Side-chain replacements in a minibinder against a bacterial helix-turn-helix regulator

Target, a helix-turn-helix transcriptional regulator: MLTPSYFAALADPTRFQIVTMLARRGRLAVAEIGREFSISAPAISQHLKVLKEAQVVLVEVQAQQRIYTINPEGIRDVEQWVNEVKQFWEQRLDALDLLLQEEVTQSNTNSSNNSTSIPRKRGKNHVK

Starting binder, 65 residues: SSSEESSEERRRRKRALRRRFRALFAKFDEFIASSGEESDESRLAALLEFAQELYELKQLYYSLV

Here is the predicted structure of the unmutated complex.
Amino acid sequence: MLTPSYFAALADPTRFQIVTMLARRGRLAVAEIGREFSISAPAISQHLKVLKEAQVVLVEVQAQQRIYTINPEGIRDVEQWVNEVKQFWEQRLDALDLLLQEEVTQSNTNSSNNSTSIPRKRGKNHVK
Amino acid sequence: SSSEESSEERRRRKRALRRRFRALFAKFDEFIASSGEESDESRLAALLEFAQELYELKQLYYSLV
């Protein structure tokens, strides 16, 4: 189940790299993960705790080692989320296209009234 | 003058950024269409790499637009 905390956990560059490593290499102990980063083992363990609490990774105790793996139950939800972000940016690119066309049109006309005809959207104008 | 060249260069950079977004989206669509032969781990790694590149393009967008 994806939550806002799932995505917040992935927003950190170090945690993103840890998850990418787990996705590529599979099962890893904390020490194996730590060898790839220039930060302390306690800092790596704290990152893994955040990832575990957000359900991004799973942990298993094996031979007194904590072994981390990717939680597979979120992959379709990640795919859907990436697609939603893609759709958001497609809409912004469409707006950019209109702005680029409007810049050409505005440079061909000497009317500055176009910029002043846009209505104010501040609800706080009502306050006073 | 140099402000006019700056504007044309900024427009060129906006168009280039748009092309990079569109190329990334096309790559994602191909990834979705070809799914079914990859392991779950491989799929997640590709999705995370897509998300990372999208984040980088987002940063460029806000610096430029």

The site is mostly helical. The binder's first helix lies along the target's stretch from E79 to E103, where W89, L93, L96 and L100 offer a greasy surface bordered by charged residues. Its second helix covers target F16, A23, I70, I75 and V78 and runs on toward W89. All structures and effects on binding here are a model's estimates, and none has been measured.

Replacements are always in the binder, and each candidate is compared with the running best, initially the starting design.

The first candidate is R15W/F25Q/I32K. R15 grazes target L100, F25 lies against K86, W89, E90 and L93, and I32 rests on E79. Predicted binding is reduced, and the model cannot place the binder reliably. Losing the broad F25 ring is a plausible cause, though the three changes cannot be separated.

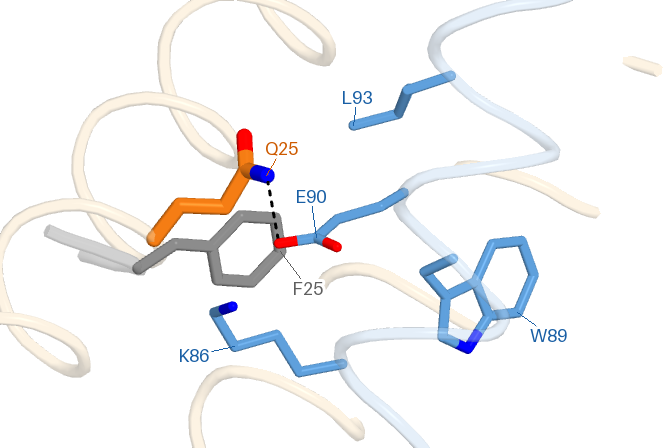
F25Q beside target K86, W89, E90 and L93, with the old side chain gray, the new one orange and target residues blue. Only one of the repeated predictions is pictured each time, with dashes for its possible hydrogen bonds; only those that persist from model to model count as bonds in the text.

In R22L/E49W, the arginine being replaced touches target L93 and forms salt bridges with D94 and D97, while the glutamate only brushes F16. Predicted binding is essentially unchanged. L22 keeps the L93 contact and W49 finds no steady partner, which suggests that these salt bridges are dispensable.

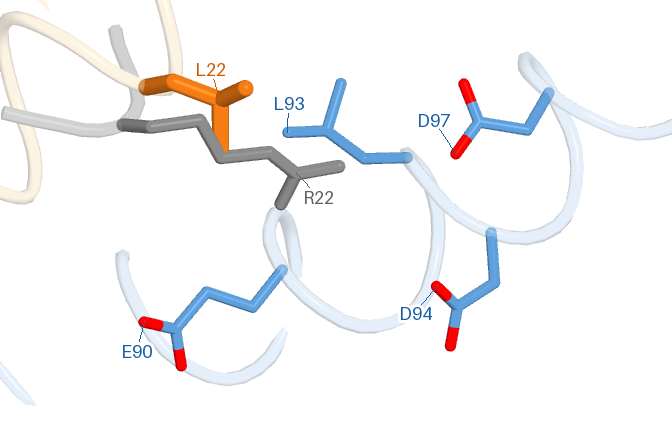
R22L with target E90, L93, D94 and D97.

E49D/L54N/Y62D alters that same glutamate, a leucine resting on target V85 and a tyrosine against W89. Predicted affinity stays about level. D49 just reaches R24, N54 skims V85 and W89, and D62 has no lasting contact. The original contacts appear to contribute little.

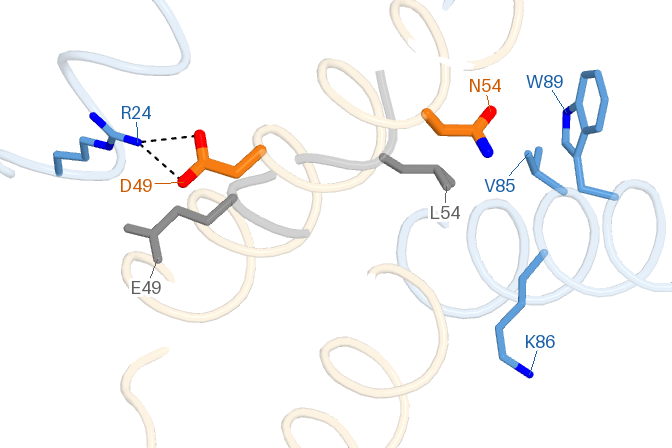
L54N and E49D with target R24, V85, K86 and W89.

L54N/K58R again replaces the leucine on target V85, this time along with a lysine that lies against W89. Predicted affinity decreases, and the binder's position becomes uncertain. Since L54N was tolerated in the previous candidate, either K58R or the combination may be responsible.

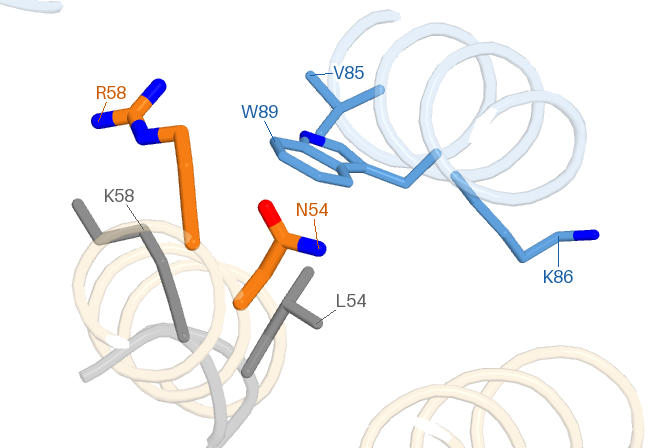
L54N and K58R with target V85, K86 and W89.

Next comes F21L/L47F. F21 contacts target W89 and L93, and L47 contacts V78 and E79. The pair is expected to reduce affinity. L21 holds L93 but loses W89, while F47 reaches nothing new. Elsewhere, binder R22 loses its bridge to D94, F28 leaves N83, and D29 comes close to the like-charged E90. Leucine may be too short at 21, or a rigid ring at 47 may shift the fit.

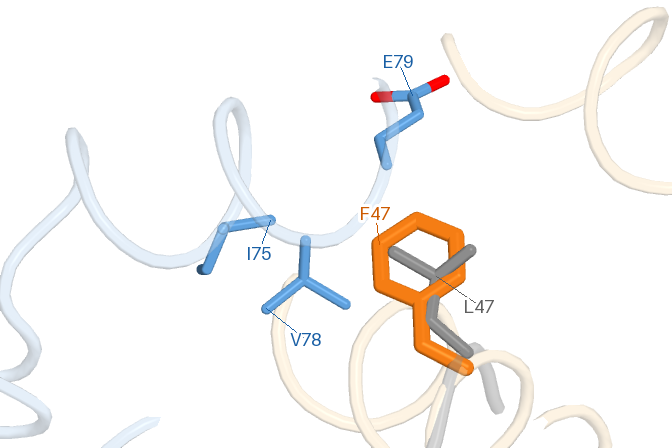
L47F with target I75, V78 and E79, the old binder laid onto the new pose.

A45V/A51S/Y62P replaces an alanine with no steady target contact, another lightly touching W81 and V82, and the tyrosine on W89. Predicted affinity is lower, with no dependable binding geometry. Aspartate was tolerated at 62, so losing the ring is an unlikely explanation. Proline could disrupt the helix, or serine could be a poor match for the nonpolar W81 and V82.

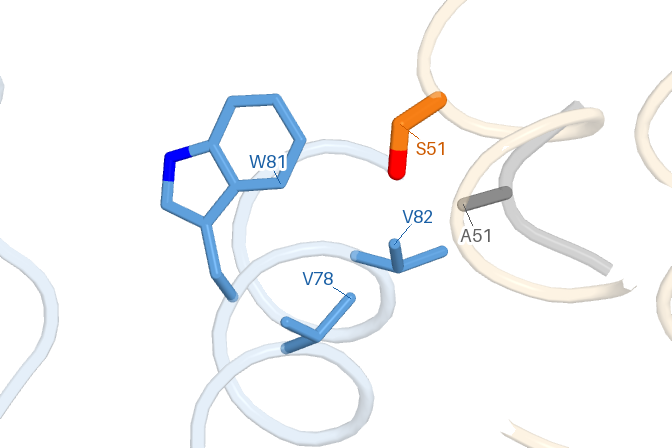
A51S with target V78, W81 and V82.

F25Y/F50Q changes two phenylalanines, one set among target K86, W89, E90 and L93, the other only grazing V82. Predicted binding is sharply reduced, and the model settles on no convincing complex. The added hydroxyl may not fit at 25, or F50 may matter more than its slight contact implies, perhaps by supporting the binder's own fold.

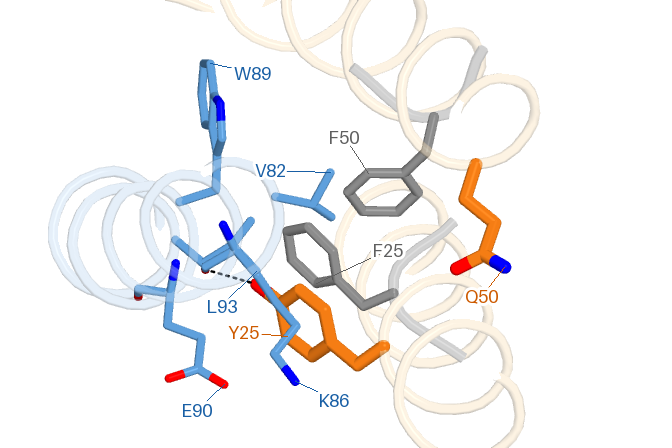
F25Y and F50Q with target V82, K86, W89, E90 and L93.

In R11K/K14L, both original residues touch target L100, and K14 also contacts L96 and pairs with E103. Predicted affinity hardly moves. L14 retains only L96, while K11 keeps L100 and takes over the E103 salt bridge, which may offset the loss.

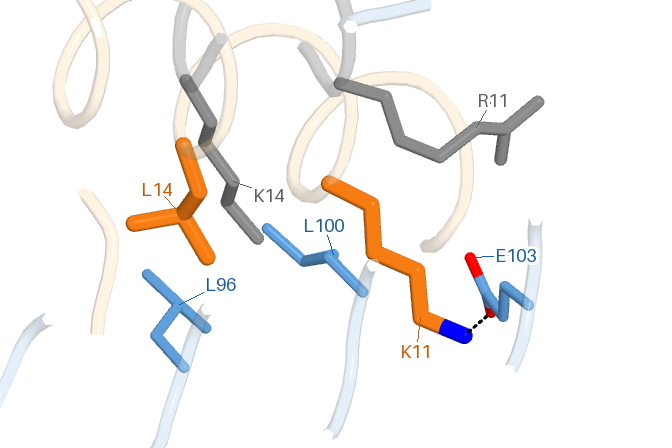
R11K and K14L with target L96, L100 and E103.

R11S/Q52R/L54R replaces the arginine on target L100, a glutamine at the edge of F16 and the leucine on V85. These changes are expected to reduce affinity, and they leave the docking in doubt. Serine probably cannot reach L100, and R54 would bring positive charge near target K86, but neither effect is isolated.

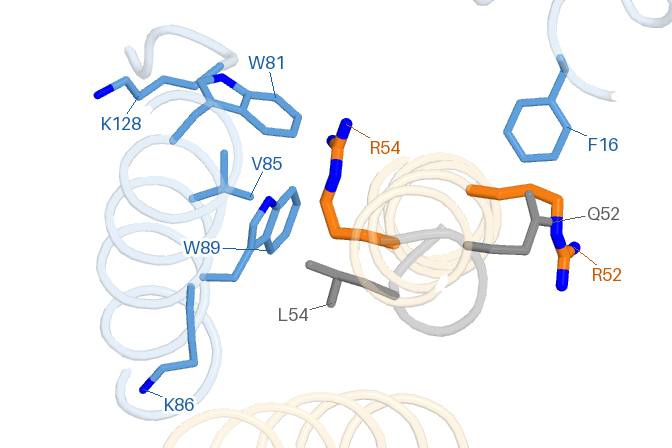
L54R and Q52R with target F16, W81, V85, K86, W89 and K128.

F25L/D29T involves two neighbors of target K86: the phenylalanine, which also touches W89, E90 and L93, and an aspartate that forms a salt bridge to it. Predicted affinity decreases. L25 loses L93 while keeping its other partners, and T29 offers K86 a hydrogen bond in place of the ion pair. Binder R22 gains a hydrogen bond to the L93 backbone, apparently too little to compensate. Every candidate replacing F25 has fallen behind, though always with other changes present.

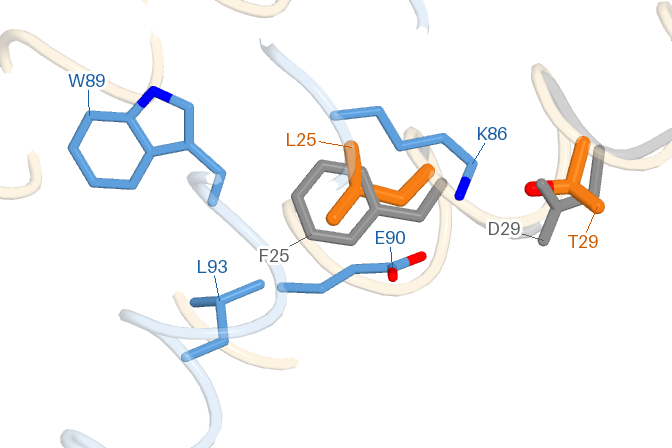
F25L and D29T with target K86, W89, E90 and L93, the old binder laid onto the new pose.

R11H/Y61H puts histidine in place of the arginine on target L100 and a tyrosine against W89 and R92. Predicted binding is reduced, and no trustworthy arrangement emerges. Lysine was tolerated at 11, whereas serine and histidine both appear in setbacks, so a long positive side chain may suit it. The smaller ring at 61 could equally be the cause.

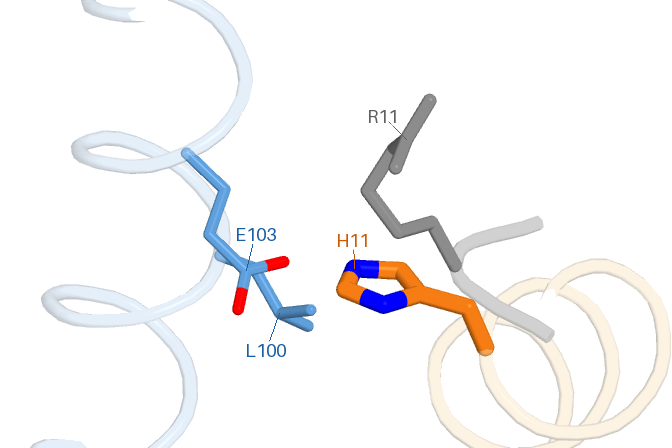
R11H with target L100 and E103.

R18N/E49W exchanges an arginine salt-bridged to target D97 and the glutamate beside F16. Predicted binding is about the same. N18 hydrogen-bonds to D97 and touches L93, while W49 merely skims F16. Position 18 does not seem to need a charge.

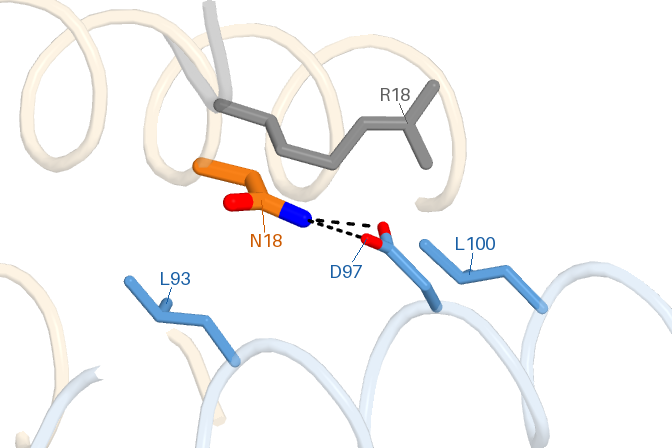
R18N with target L93, D97 and L100.

D29Q/K58L replaces the aspartate paired with target K86 and the lysine on W89. Predicted affinity is lower, and the binder has no well-defined placement. Both candidates that remove the charge at 29 have lost ground, which hints that the K86 salt bridge matters, though K58L may contribute here.

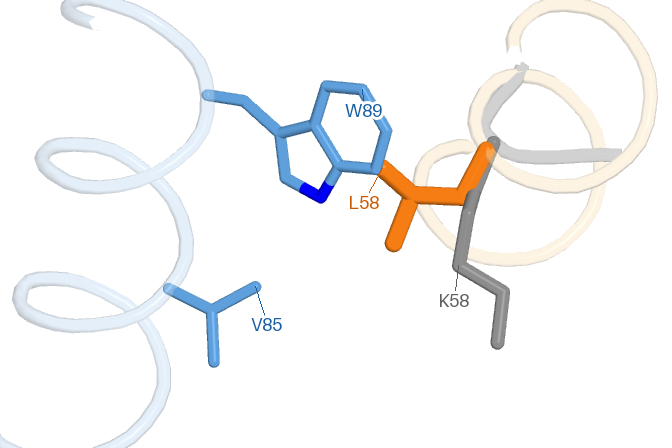
K58L with target V85 and W89, the variant laid onto the earlier design's pose.

In F28Y/I32M/L44F, F28 starts out against target V82, N83 and K86, I32 against E79, and L44 against I70, I75 and V78. Predicted binding is improved, and this becomes the running best. Y28 hydrogen-bonds to N83, M32 keeps E79, and F44 adds V19 to the leucine's partners. Binder F50 now meets K86, while K14 loses L96 and D40 loses I75. Fuller occupation of the hydrophobic pocket around 44 is a likely reason, although the credit belongs to the set.

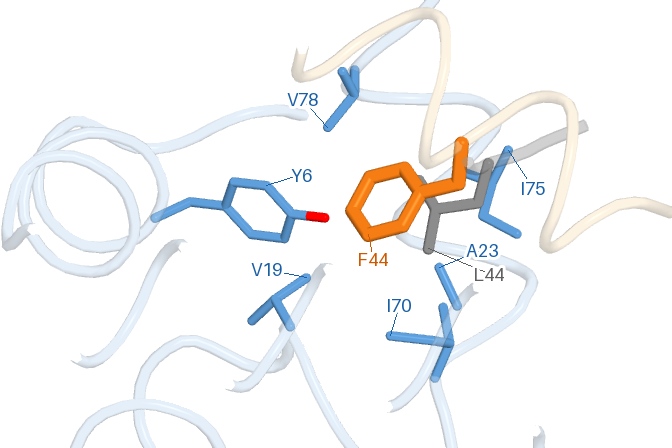
L44F with target Y6, V19, A23, I70, I75 and V78.

On this background, E4G/K58R changes a glutamate with no steady target contact and the lysine on W89. Predicted affinity is effectively unchanged, so neither is kept. G4 remains uninvolved and R58 lies against W89 as lysine did. Arginine is thus acceptable here, and the contacts do not explain the earlier drop with L54N/K58R.

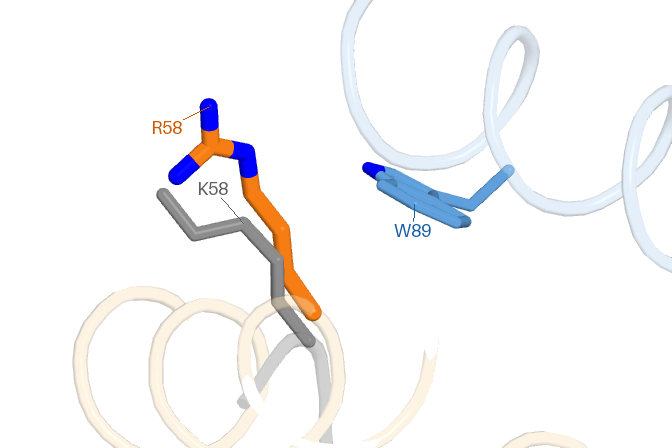
K58R with target W89.

E49A/F50L replaces the glutamate grazing target F16 and the phenylalanine that now lies against V82 and K86. Predicted affinity decreases steeply. Neither new residue holds a target contact. Binder K14 regains L96, but Y28 loses its hydrogen bond to N83, M32 leaves E79, and L54 loses a contact with W89. Position 49 has tolerated other replacements, and both large drops involve F50, so its ring probably helps seat the surrounding interface.

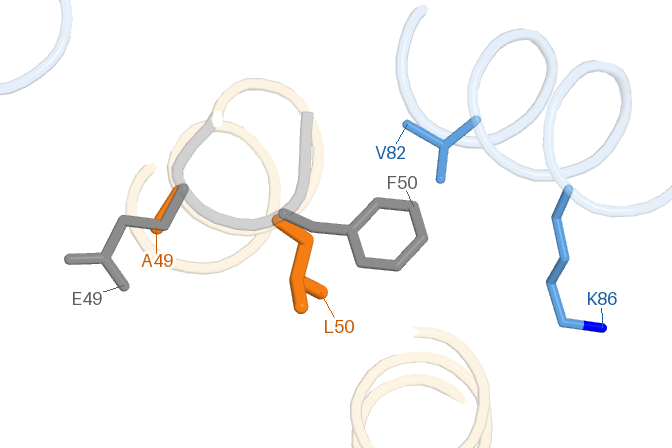
F50L and E49A with target V82 and K86.

F21M/A51L replaces the phenylalanine on target W89 and L93 and an alanine that has no steady contact in the running best. The pair is expected to enhance affinity, and both are carried forward. M21 keeps W89 and L93, unlike the earlier leucine, and L51 reaches W81 and V82. The leucine plausibly fills a nonpolar gap that alanine or serine would leave open, though its effect is not separated from that of M21.

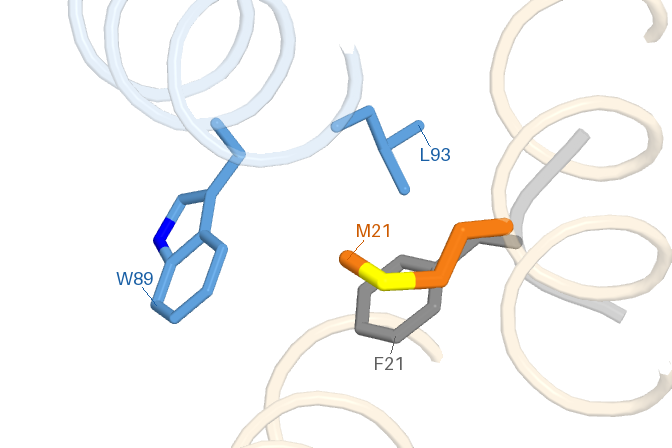
F21M with target W89 and L93.

In R18M/L47M, the arginine currently bridges to target D97 and touches L100, and the leucine contacts V78, E79 and V82. Predicted affinity increases, giving a new running best. M18 lies across L93, L96 and D97, and M47 keeps the leucine's partners. The gain comes despite the loss of binder K14's salt bridge to E103 and Y28's hydrogen bond to N83. Hydrophobic coverage at 18 may be worth more than an exposed ion pair, and flexible methionine may fit at 47 more easily than phenylalanine did.

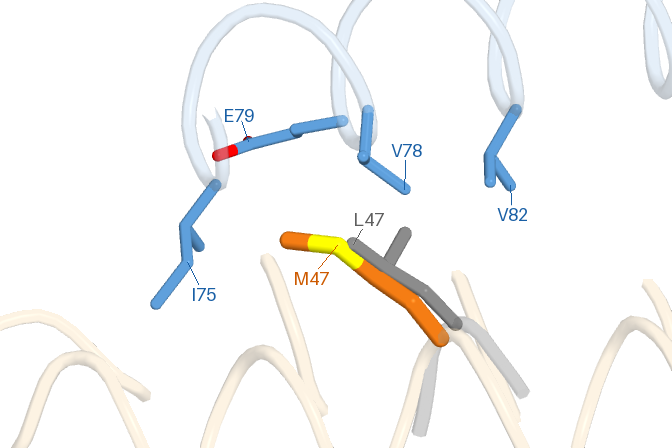
L47M with target I75, V78, E79 and V82.

This last candidate is the best overall. It carries R18M/F21M/F28Y/I32M/L44F/L47M/A51L, has a confidently modelled interface, and its predicted affinity is far higher than that of the start.

Final binder: SSSEESSEERRRRKRALMRRMRALFAKYDEFMASSGEESDESRFAAMLEFLQELYELKQLYYSLV

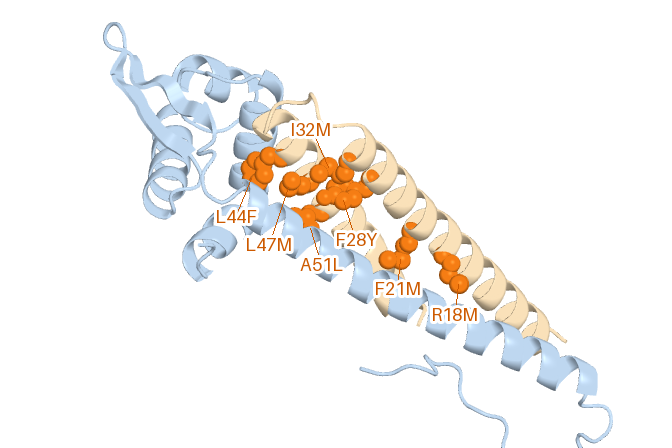
The whole final complex, with the target pale blue, the binder pale orange and side chains that differ from the start as orange spheres.

For this target, the predictions favor broad hydrophobic coverage from both binder helices, with the caution that every replacement was tested in company. On the first helix they favor methionine at 18 and 21, over target W89, L93 and L96, and phenylalanine at 25, between K86 and L93. Tyrosine at 28 and methionine at 32 suit the stretch from E79 to K86. On the second helix they favor phenylalanine at 44 in the pocket of V19, I70, I75 and V78, methionine at 47 over V78 and V82, phenylalanine at 50 against V82 and K86, and leucine at 51 against W81 and V82.

Among charged residues, the predictions lean toward keeping aspartate at binder 29 for target K86 and arginine or lysine at 11 near L100. Salt bridges to D94, D97 and E103 look negotiable, and binder position 49 is permissive. The clearest things to avoid are replacing F50 or F25. Weaker evidence argues against leucine at 21 together with phenylalanine at 47, serine at 51 and proline at 62.